Reading the Interface Between a Minibinder and a Putative Aldolase

Our target is a putative 4-hydroxy-4-methyl-2-oxoglutarate aldolase from the Terrabacteria group, possibly one domain of it. The site combines largely hydrophobic strands, an acidic turn and a neighbouring helix.

The target sequence: MDPAIRPVWKGAAVCGPAFPVKCVVGDNLAIHRALEQGEPGDVLVVDAGGDSSGYFGEVLANAAQARGLIGAVVNGGVRDIDAFERIGFPVFSRWISMRRTAKREAGEIGESIDVGGVTVARGAVVVADADGVLVTHSATFEATLRKADGRATRESGIIARLKSGELTLDLLGLRPTSK

The starting binder, 75 residues long: RELREREGGYEFVLRFRYDPETQELHVRFVVYDEETGEARAFPSLVFEVIGKGEVSVDRLAETILEYLARAALEQ

In silico complex, binder last:
């Protein structure tokens, strides 16, 4: 049984849009390629088939952070975990391993992947900490914000609060005092 | 369940519900302008658990609120 995907240092937490990466098992070239195309604010989500090799280490973490990436979720192994904590780069993985990978197979980058039976599309919002790793069903985080902005600018404050489930008793101050 | 945060003249409200059978976290987010009373309600978000482990959603919901609030302030 493969272990759960867990933070590799205490306090690791991240929330942001996914940039999915599919590695050929035993090969991490796709991760190196992903750093060219990932956008600032992205979270790398790497499917390495749960393989226990070390796909992501100190060099890639520093490179990713320099590109503005904010974390990595790895369905596989990682290494150099003290370095991740030192630079404050959140990393989540199944394994911690110094086993080497090749760098010969391009893999796939930016296309939807499957991790643990969950589809991860480019731009899906990932949230992760010690309590779990979650990813949205919905489209990109930015698309979600744009939809709300266009709608909310035309609603009154009280109507929007009612639609969010607030009660008129609370909004209008109609509740009796507890005495 | 509900979380609130105030910053920059706004109140940010996150309502969330976790379904352990489907392992889905359902989230609604609303931003209130404290000066005008105007509100922006966002479409619901649904999160799925990667890796099928036990999940404690309270801290994850706090992380989501902080992130959404920051994103809303940057607009």
């Amino acid at each position: 049984m493969d272990p759960a995907i867990r933070p590799v240092w205490k306090g690791a937490a991240v929330c942001g849009p996914a940039f999915p990466v599919k590695c050929v098992v035993g090969d991490n070239l796709a991760i190196h390629r992903a750093l060219e195309q990932g956008e600032p604010g992205d979270v790398l989500v790497v499917d390495a088939g749960g393989d226990s090799s070390g796909y992501f280490g100190e060099v890639l973490a520093n490179a990713a952070q320099a590109r503005g990436l904010i974390g990595a979720v790895v369905n596989g192994g990682v290494r150099d975990i003290d370095a991740f904590e030192r630079i404050g780069f959140p990393v989540f993985s199944r394994w911690i391993s110094m086993r080497r990978t090749a760098k010969r197979e391009a893999g796939e980058i930016g296309e939807s992947i499957d991790v643990g039976g969950v589809t991860v599309a480019r731009g899906a919002v990932v949230v992760a900490d010690a309590d779990g790793v979650l990813v949205t069903h919905s489209a990109t985080f930015e698309a979600t914000l744009r939809k709300a902005d266009g709608r909310a600018t035309r609603e009154s404050g009280i109507i929007a609060r009612l639609k969010s489930g607030e009660l008129t008793l609370d909004l209008l101050g109609l509740r009796p005092t507890s005495k | 369940r509900e979380l609130r945060e105030r910053e920059g003249g706004y109140e940010f409200v996150l309502r969330f519900r976790y379904d352990p059978e489907t392992q889905e976290l359902h989230v609604r987010f609303v931003v209130y302008d404290e000066e005008t009373g105007e509100a922006r309600a966002f479409p619901s978000l649904v999160f799925e658990v990667i890796g099928k482990g036990e999940v404690s959603v309270d801290r994850l919901a706090e992380t989501i609120l902080e992130y959404l609030a920051r994103a809303a302030l940057e607009q």

All structures and binding effects here are predicted by computation, and none has been measured.

At the start, binder residues V46, E48 and I50 form backbone hydrogen bonds with target H137, V135 and V133, pairing strand against strand. The binder's helix lays L60, T63 and I64 against target V127. Each candidate is made from the current lead, the best design so far, and compared with it.

Does F42->Y hurt binding? No, predicted binding is essentially unchanged, and the starting design stays. On the binder's fourth strand, either ring rests against L145 and A148 of the target helix, so the added hydroxyl appears to contribute little.

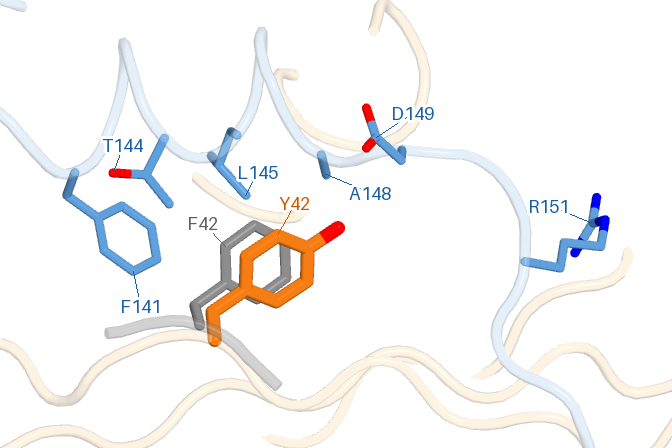
F42->Y, with the old side chain gray, the new one orange and target residues, including L145 and A148, blue. In every panel, a dashed line is a polar contact in that particular model; some don't hold up in repeat predictions, and the text doesn't count them.

Does R28->Y + F47->I help or hurt? It hurts predicted binding badly. Binder R28, on the third strand, has no consistent target contact, while F47, on the fifth, nestles among target V125, V127, L134, V135 and T136. The candidate cannot be placed reliably on the target. We may suspect the lost ring, but the two mutations are not separated.

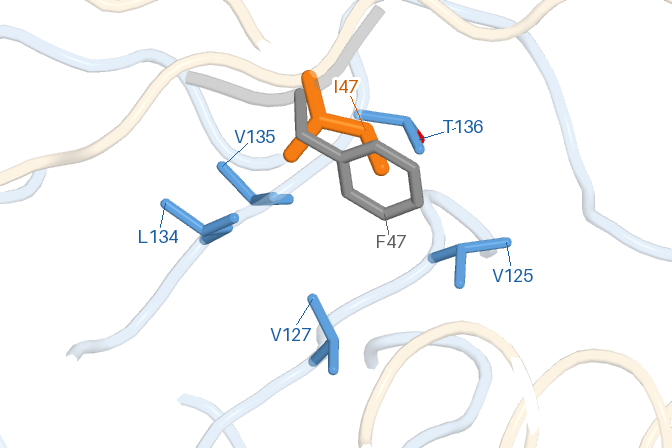
F47->I overlaid on the earlier pose, with target V125, V127 and L134 to T136.

Might R59->I be expected to bind more poorly? Yes, poorer binding is expected. In the binder's helix, R59 forms a salt bridge with target D131. The candidate has no dependable pose to inspect, but isoleucine plausibly suits this acidic turn less well, having neither charge nor a polar side chain.

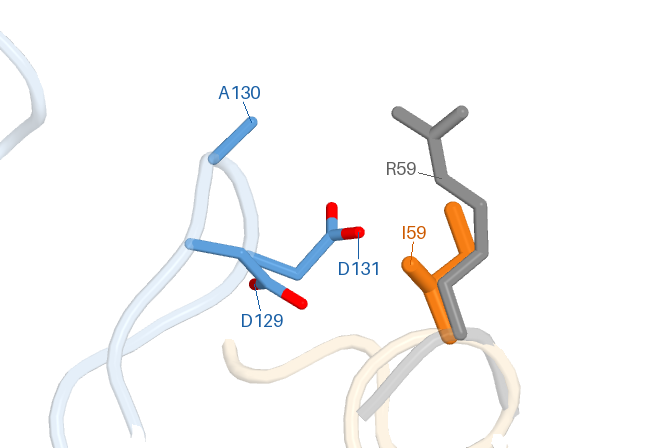
R59->I beside target D129, A130 and D131.

What should we expect from F47->V relative to the current lead? Binding is likely much impaired. Its placement is uncertain, but valine is probably too short to cover the patch around target V127 and L134 that phenylalanine occupies. Being hydrophobic is apparently not enough.

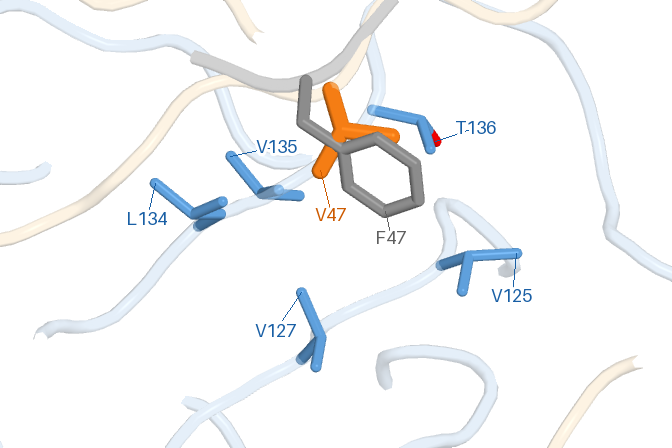
F47->V overlaid on the earlier pose, with target V125, V127 and L134 to T136.

Does P43->N + F47->Y hurt binding? Yes, it is predicted to hurt greatly. Binder P43 sits in a loop against target A148, and asparagine could loosen that loop. Tyrosine brings a hydroxyl to the largely nonpolar surroundings of binder F47. With both changed and no trustworthy pose, we cannot divide the blame from this candidate alone.

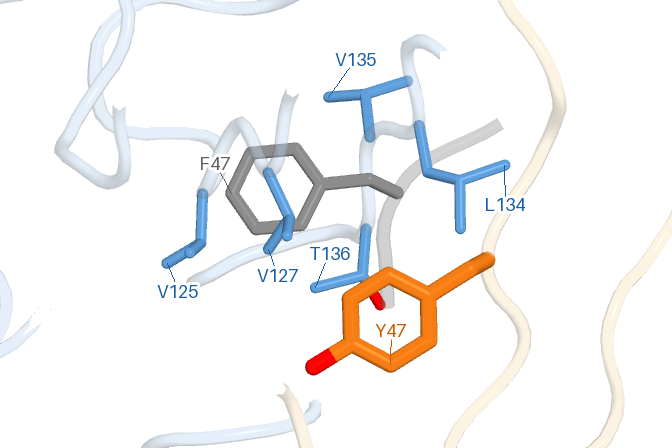
F47->Y among target V125, V127 and L134 to T136.

Does F47->Y alone help or hurt? It hurts in the prediction, though less than the pair, suggesting that P43->N adds a cost there. Again the pose is unresolved. Since the ring survives, the likely trouble is the hydroxyl, which needs room and a hydrogen-bond partner that the patch around target L134 may not offer.

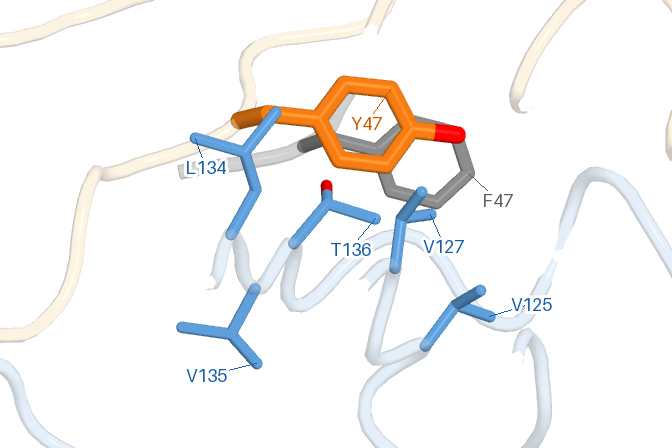
F47->Y with target V125, V127, L134, V135 and T136.

Might L45->E be expected to bind more poorly? No, it is predicted to bind far better, and it becomes the current lead. On the binder's fifth strand, leucine lies against target T144, whereas glutamate hydrogen-bonds to target S138, just before the helix. A carboxylate plausibly suits this polar spot, since the start of a helix often welcomes negative charge.

The whole pose also shifts. Binder P43 meets target T140, binder I50 reaches target V118, and the backbone of binder R59 bonds to target D131. Meanwhile binder R40 loses its salt bridge to target D149, and binder F42 leaves target L145 and A148. The gain may therefore reflect the new seating as well as the new bond.

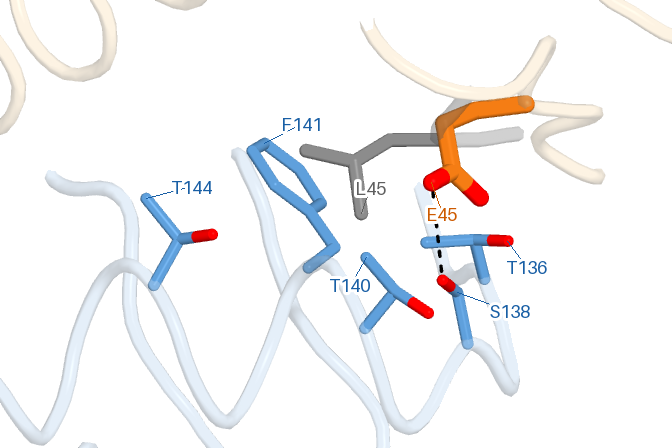
L45->E near target S138, T140, F141 and T144.

With E45 carried forward, what should we expect from T63->L? Binding is likely far weaker than the current lead's. In the binder's helix, T63 touches target V127 and hydrogen-bonds to target D129. No reliable pose emerges for leucine, which is bulkier and has no hydroxyl, so crowding or the missing bond could be responsible.

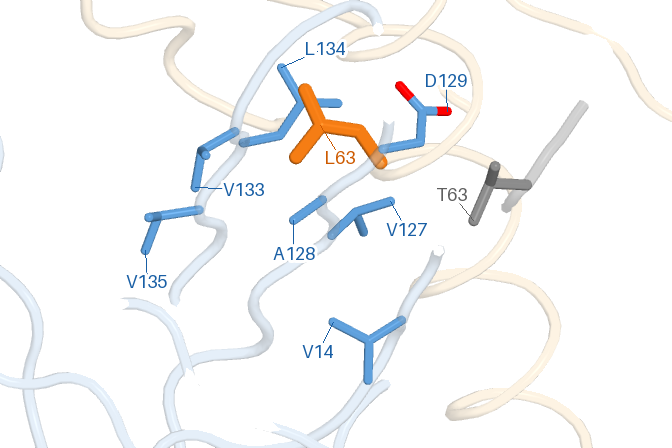
T63->L overlaid on the earlier pose, with target V127, A128, D129 and L134.

Does Q75->F hurt binding? Yes, modelled binding suffers severely. Q75, the binder's last residue, only grazes target T144 and R151, and the candidate cannot be positioned with confidence. These contacts do not explain so large a loss.

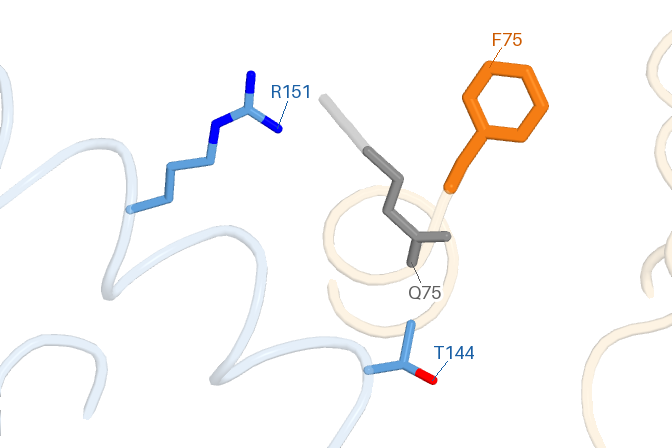
Q75->F overlaid on the earlier pose, with target T144 and R151.

Does I64->T + Q75->S help or hurt? It hurts predicted binding a great deal. In the binder's helix, I64 rests on target V127, but threonine merely brushes target L134. The terminal serine keeps no regular contact. As the pose shifts, binder F47 also leaves target V127, and a restored salt bridge from binder R59 to target D131 does not compensate. Thinner hydrophobic packing is a reasonable explanation, though neither mutation is tested alone.

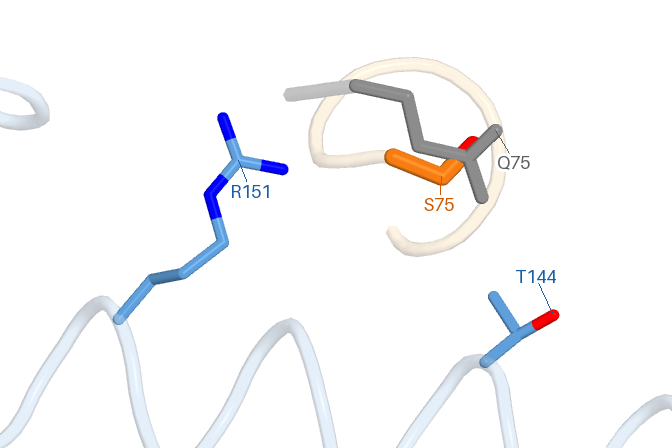
Q75->S with target T144 and R151, the old binder overlaid on the new pose.

Might L60->R + T63->L be expected to bind more poorly? Yes, much poorer binding is expected. Binder L60 fits against the target's turn and its flanking V127 and L134. Arginine keeps most of those neighbours, forms a salt bridge with target D129 and bonds to the backbone of target G132. Binder L63 touches target A13 and V127 but lacks threonine's bond to D129. The pose moves, and binder E45 loses target S138. Attractive new charge pairs apparently cannot repay the disturbed fit.

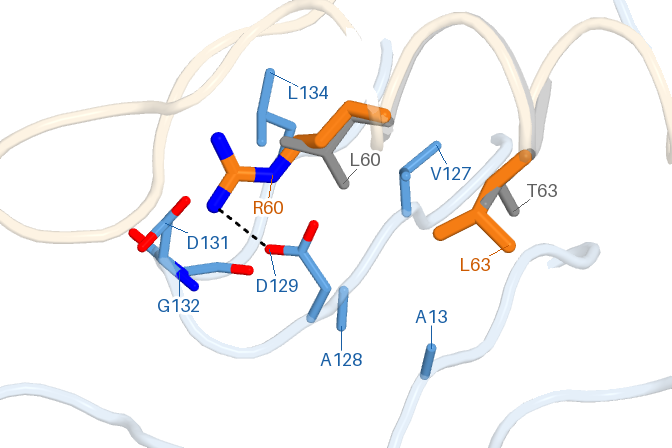
L60->R + T63->L with target A13, V127, D129 and G132, the old binder overlaid on the new pose.

What should we expect from I50->M? Binding is likely comparable, and the current lead stays. In this binder loop, methionine keeps the backbone bond to target V133 and the packing against V115 and V133, trading target V118 and V135 for G116. The preserved backbone pairing may explain why either hydrophobic shape serves.

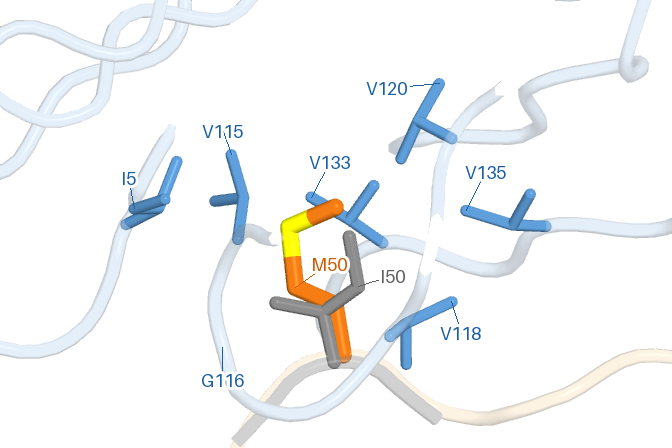
I50->M among target V115, G116, V118, V133 and V135.

Does E45->D hurt binding? Yes, the predicted loss is large. Aspartate still bonds to target S138, adds a bond to T136 and lies against F141. But the pose shifts, and binder L60 loses target V127 and A128. Perhaps the shorter side chain reaches its partners only by drawing the binder out of position. The same charge does not guarantee the same fit.

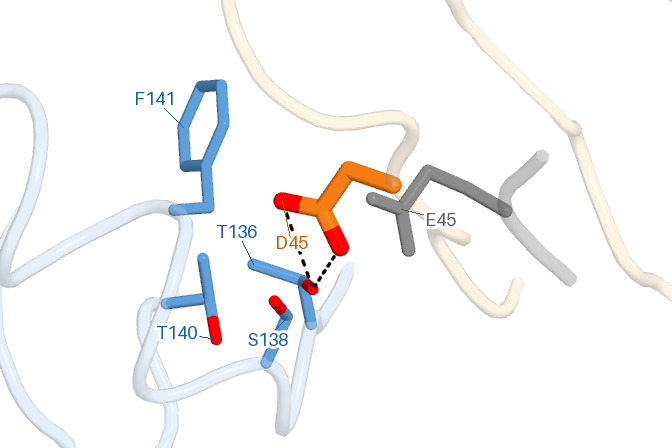
E45->D beside target T136, S138, T140 and F141.

Does L60->R + I64->L help or hurt? It hurts computed binding heavily. Binder L64 retains isoleucine's contact with target V127, but R60 loses leucine's packing against target V127 and A128, bonding to the backbone of D131 in a shifted pose. Both candidates carrying R60 fare badly, which casts suspicion on arginine without isolating it.

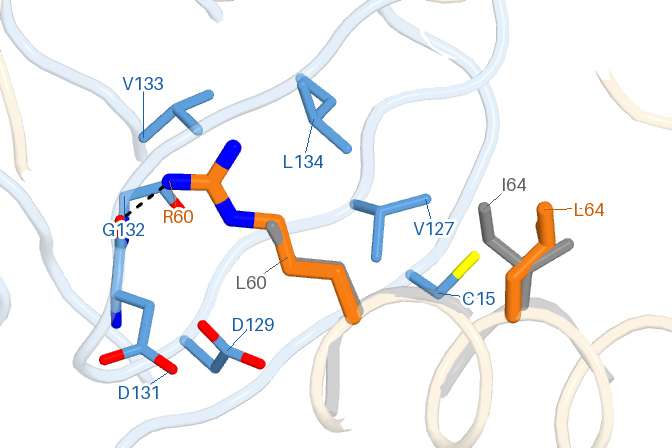
L60->R + I64->L with target V127, D129, D131 and L134, the old binder overlaid on the new pose.

Might E45->S + F47->I be expected to bind more poorly? Yes, far poorer binding is expected. In the current lead, E45 bonds to target S138 and F47 lies among target V127, L134 to T136, and F141. The candidate yields no credible pose. Serine gives up charge and reach, isoleucine gives up the ring, and either loss could matter.

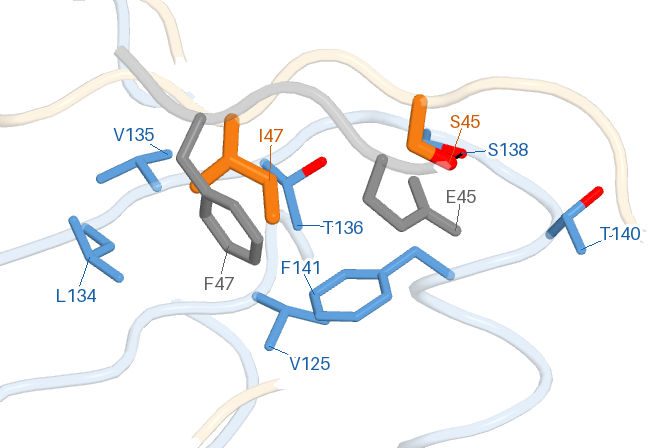
E45->S + F47->I with target L134, T136, S138 and F141.

What should we expect from G53->I + S56->G? Binding is likely improved, and both mutations pass into the current lead. In this binder loop, G53 has no lasting contact, while isoleucine skims target D131 and G132. Binder position 56 only grazes D131 before and after. Elsewhere, binder E45 adds bonds to target T140 and the backbone of F141, and binder K52 bonds to the backbone of target D2, although binder F47, V49 and I50 lose some packing. Moving the flexible glycine may let the loop settle differently, but neither mutation earns the credit alone.

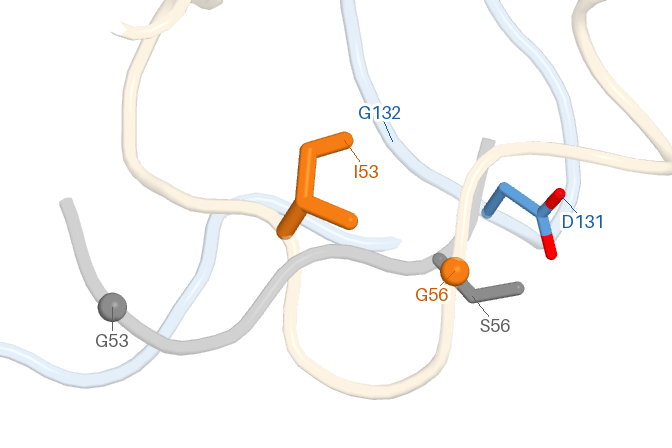
G53->I + S56->G with target D131 and G132, the old binder overlaid on the new pose.

Does E54->R hurt binding? Yes, predicted binding falls sharply. In the same binder loop, E54 leans on target A4, whereas arginine makes a backbone-to-backbone bond with target D131, without a salt bridge. Bonds from binder E45 to target T140, binder K52 to target D2 and binder L60 to target D131 disappear. Those losses plausibly outweigh the local gain.

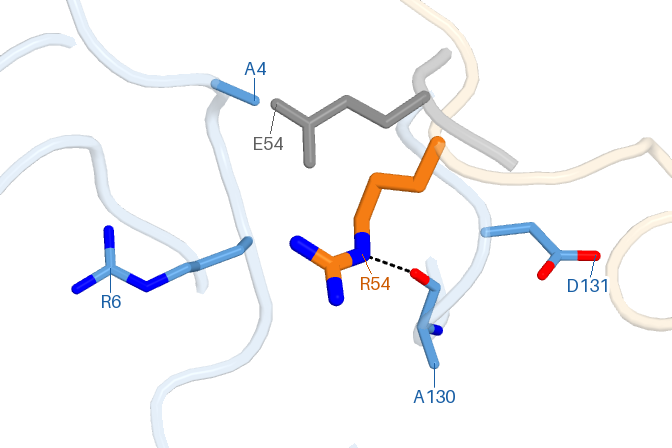
E54->R with target A4, R6, A130 and D131.

The best design overall is thus L45->E + G53->I + S56->G, predicted to bind far better than the start, with a confidently modelled interface.

Its sequence: RELREREGGYEFVLRFRYDPETQELHVRFVVYDEETGEARAFPSEVFEVIGKIEVGVDRLAETILEYLARAALEQ

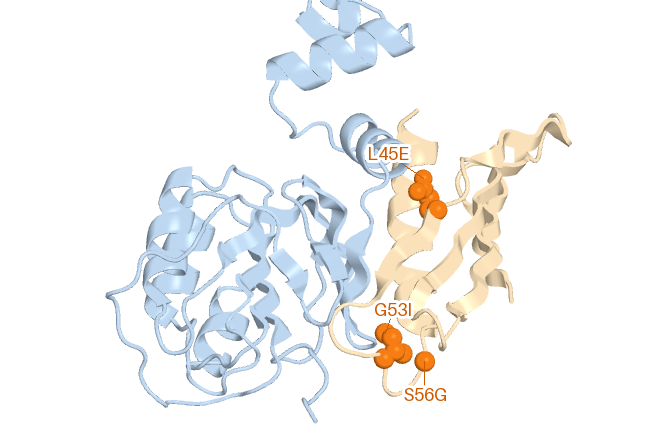
The final complex, with the target pale blue, the binder pale orange and side chains that differ from the start as orange spheres.

So what does this target want from a binder? The predictions favor backbone pairing of binder E48 and I50 with target V135 and V133, and phenylalanine at binder position 47 against target L134, T136 and F141. They favor glutamate at position 45, reaching target S138 and the start of the helix. In the binder's helix, they favor keeping arginine at 59 and leucine at 60 by the acidic turn, a small polar threonine at 63 for target D129, and probably isoleucine at 64. In the loop, they favor I53 and G56 together, with E54 retained. Tyrosine at 42 and methionine at 50 are tolerated where tried.

The predictions argue against shrinking binder F47 or giving it a hydroxyl, shortening E45, putting hydrophobic replacements at 59 or 63, and placing arginine at 54 or phenylalanine at 75. Arginine at 60 also looks unfavorable, though we see it only alongside other mutations.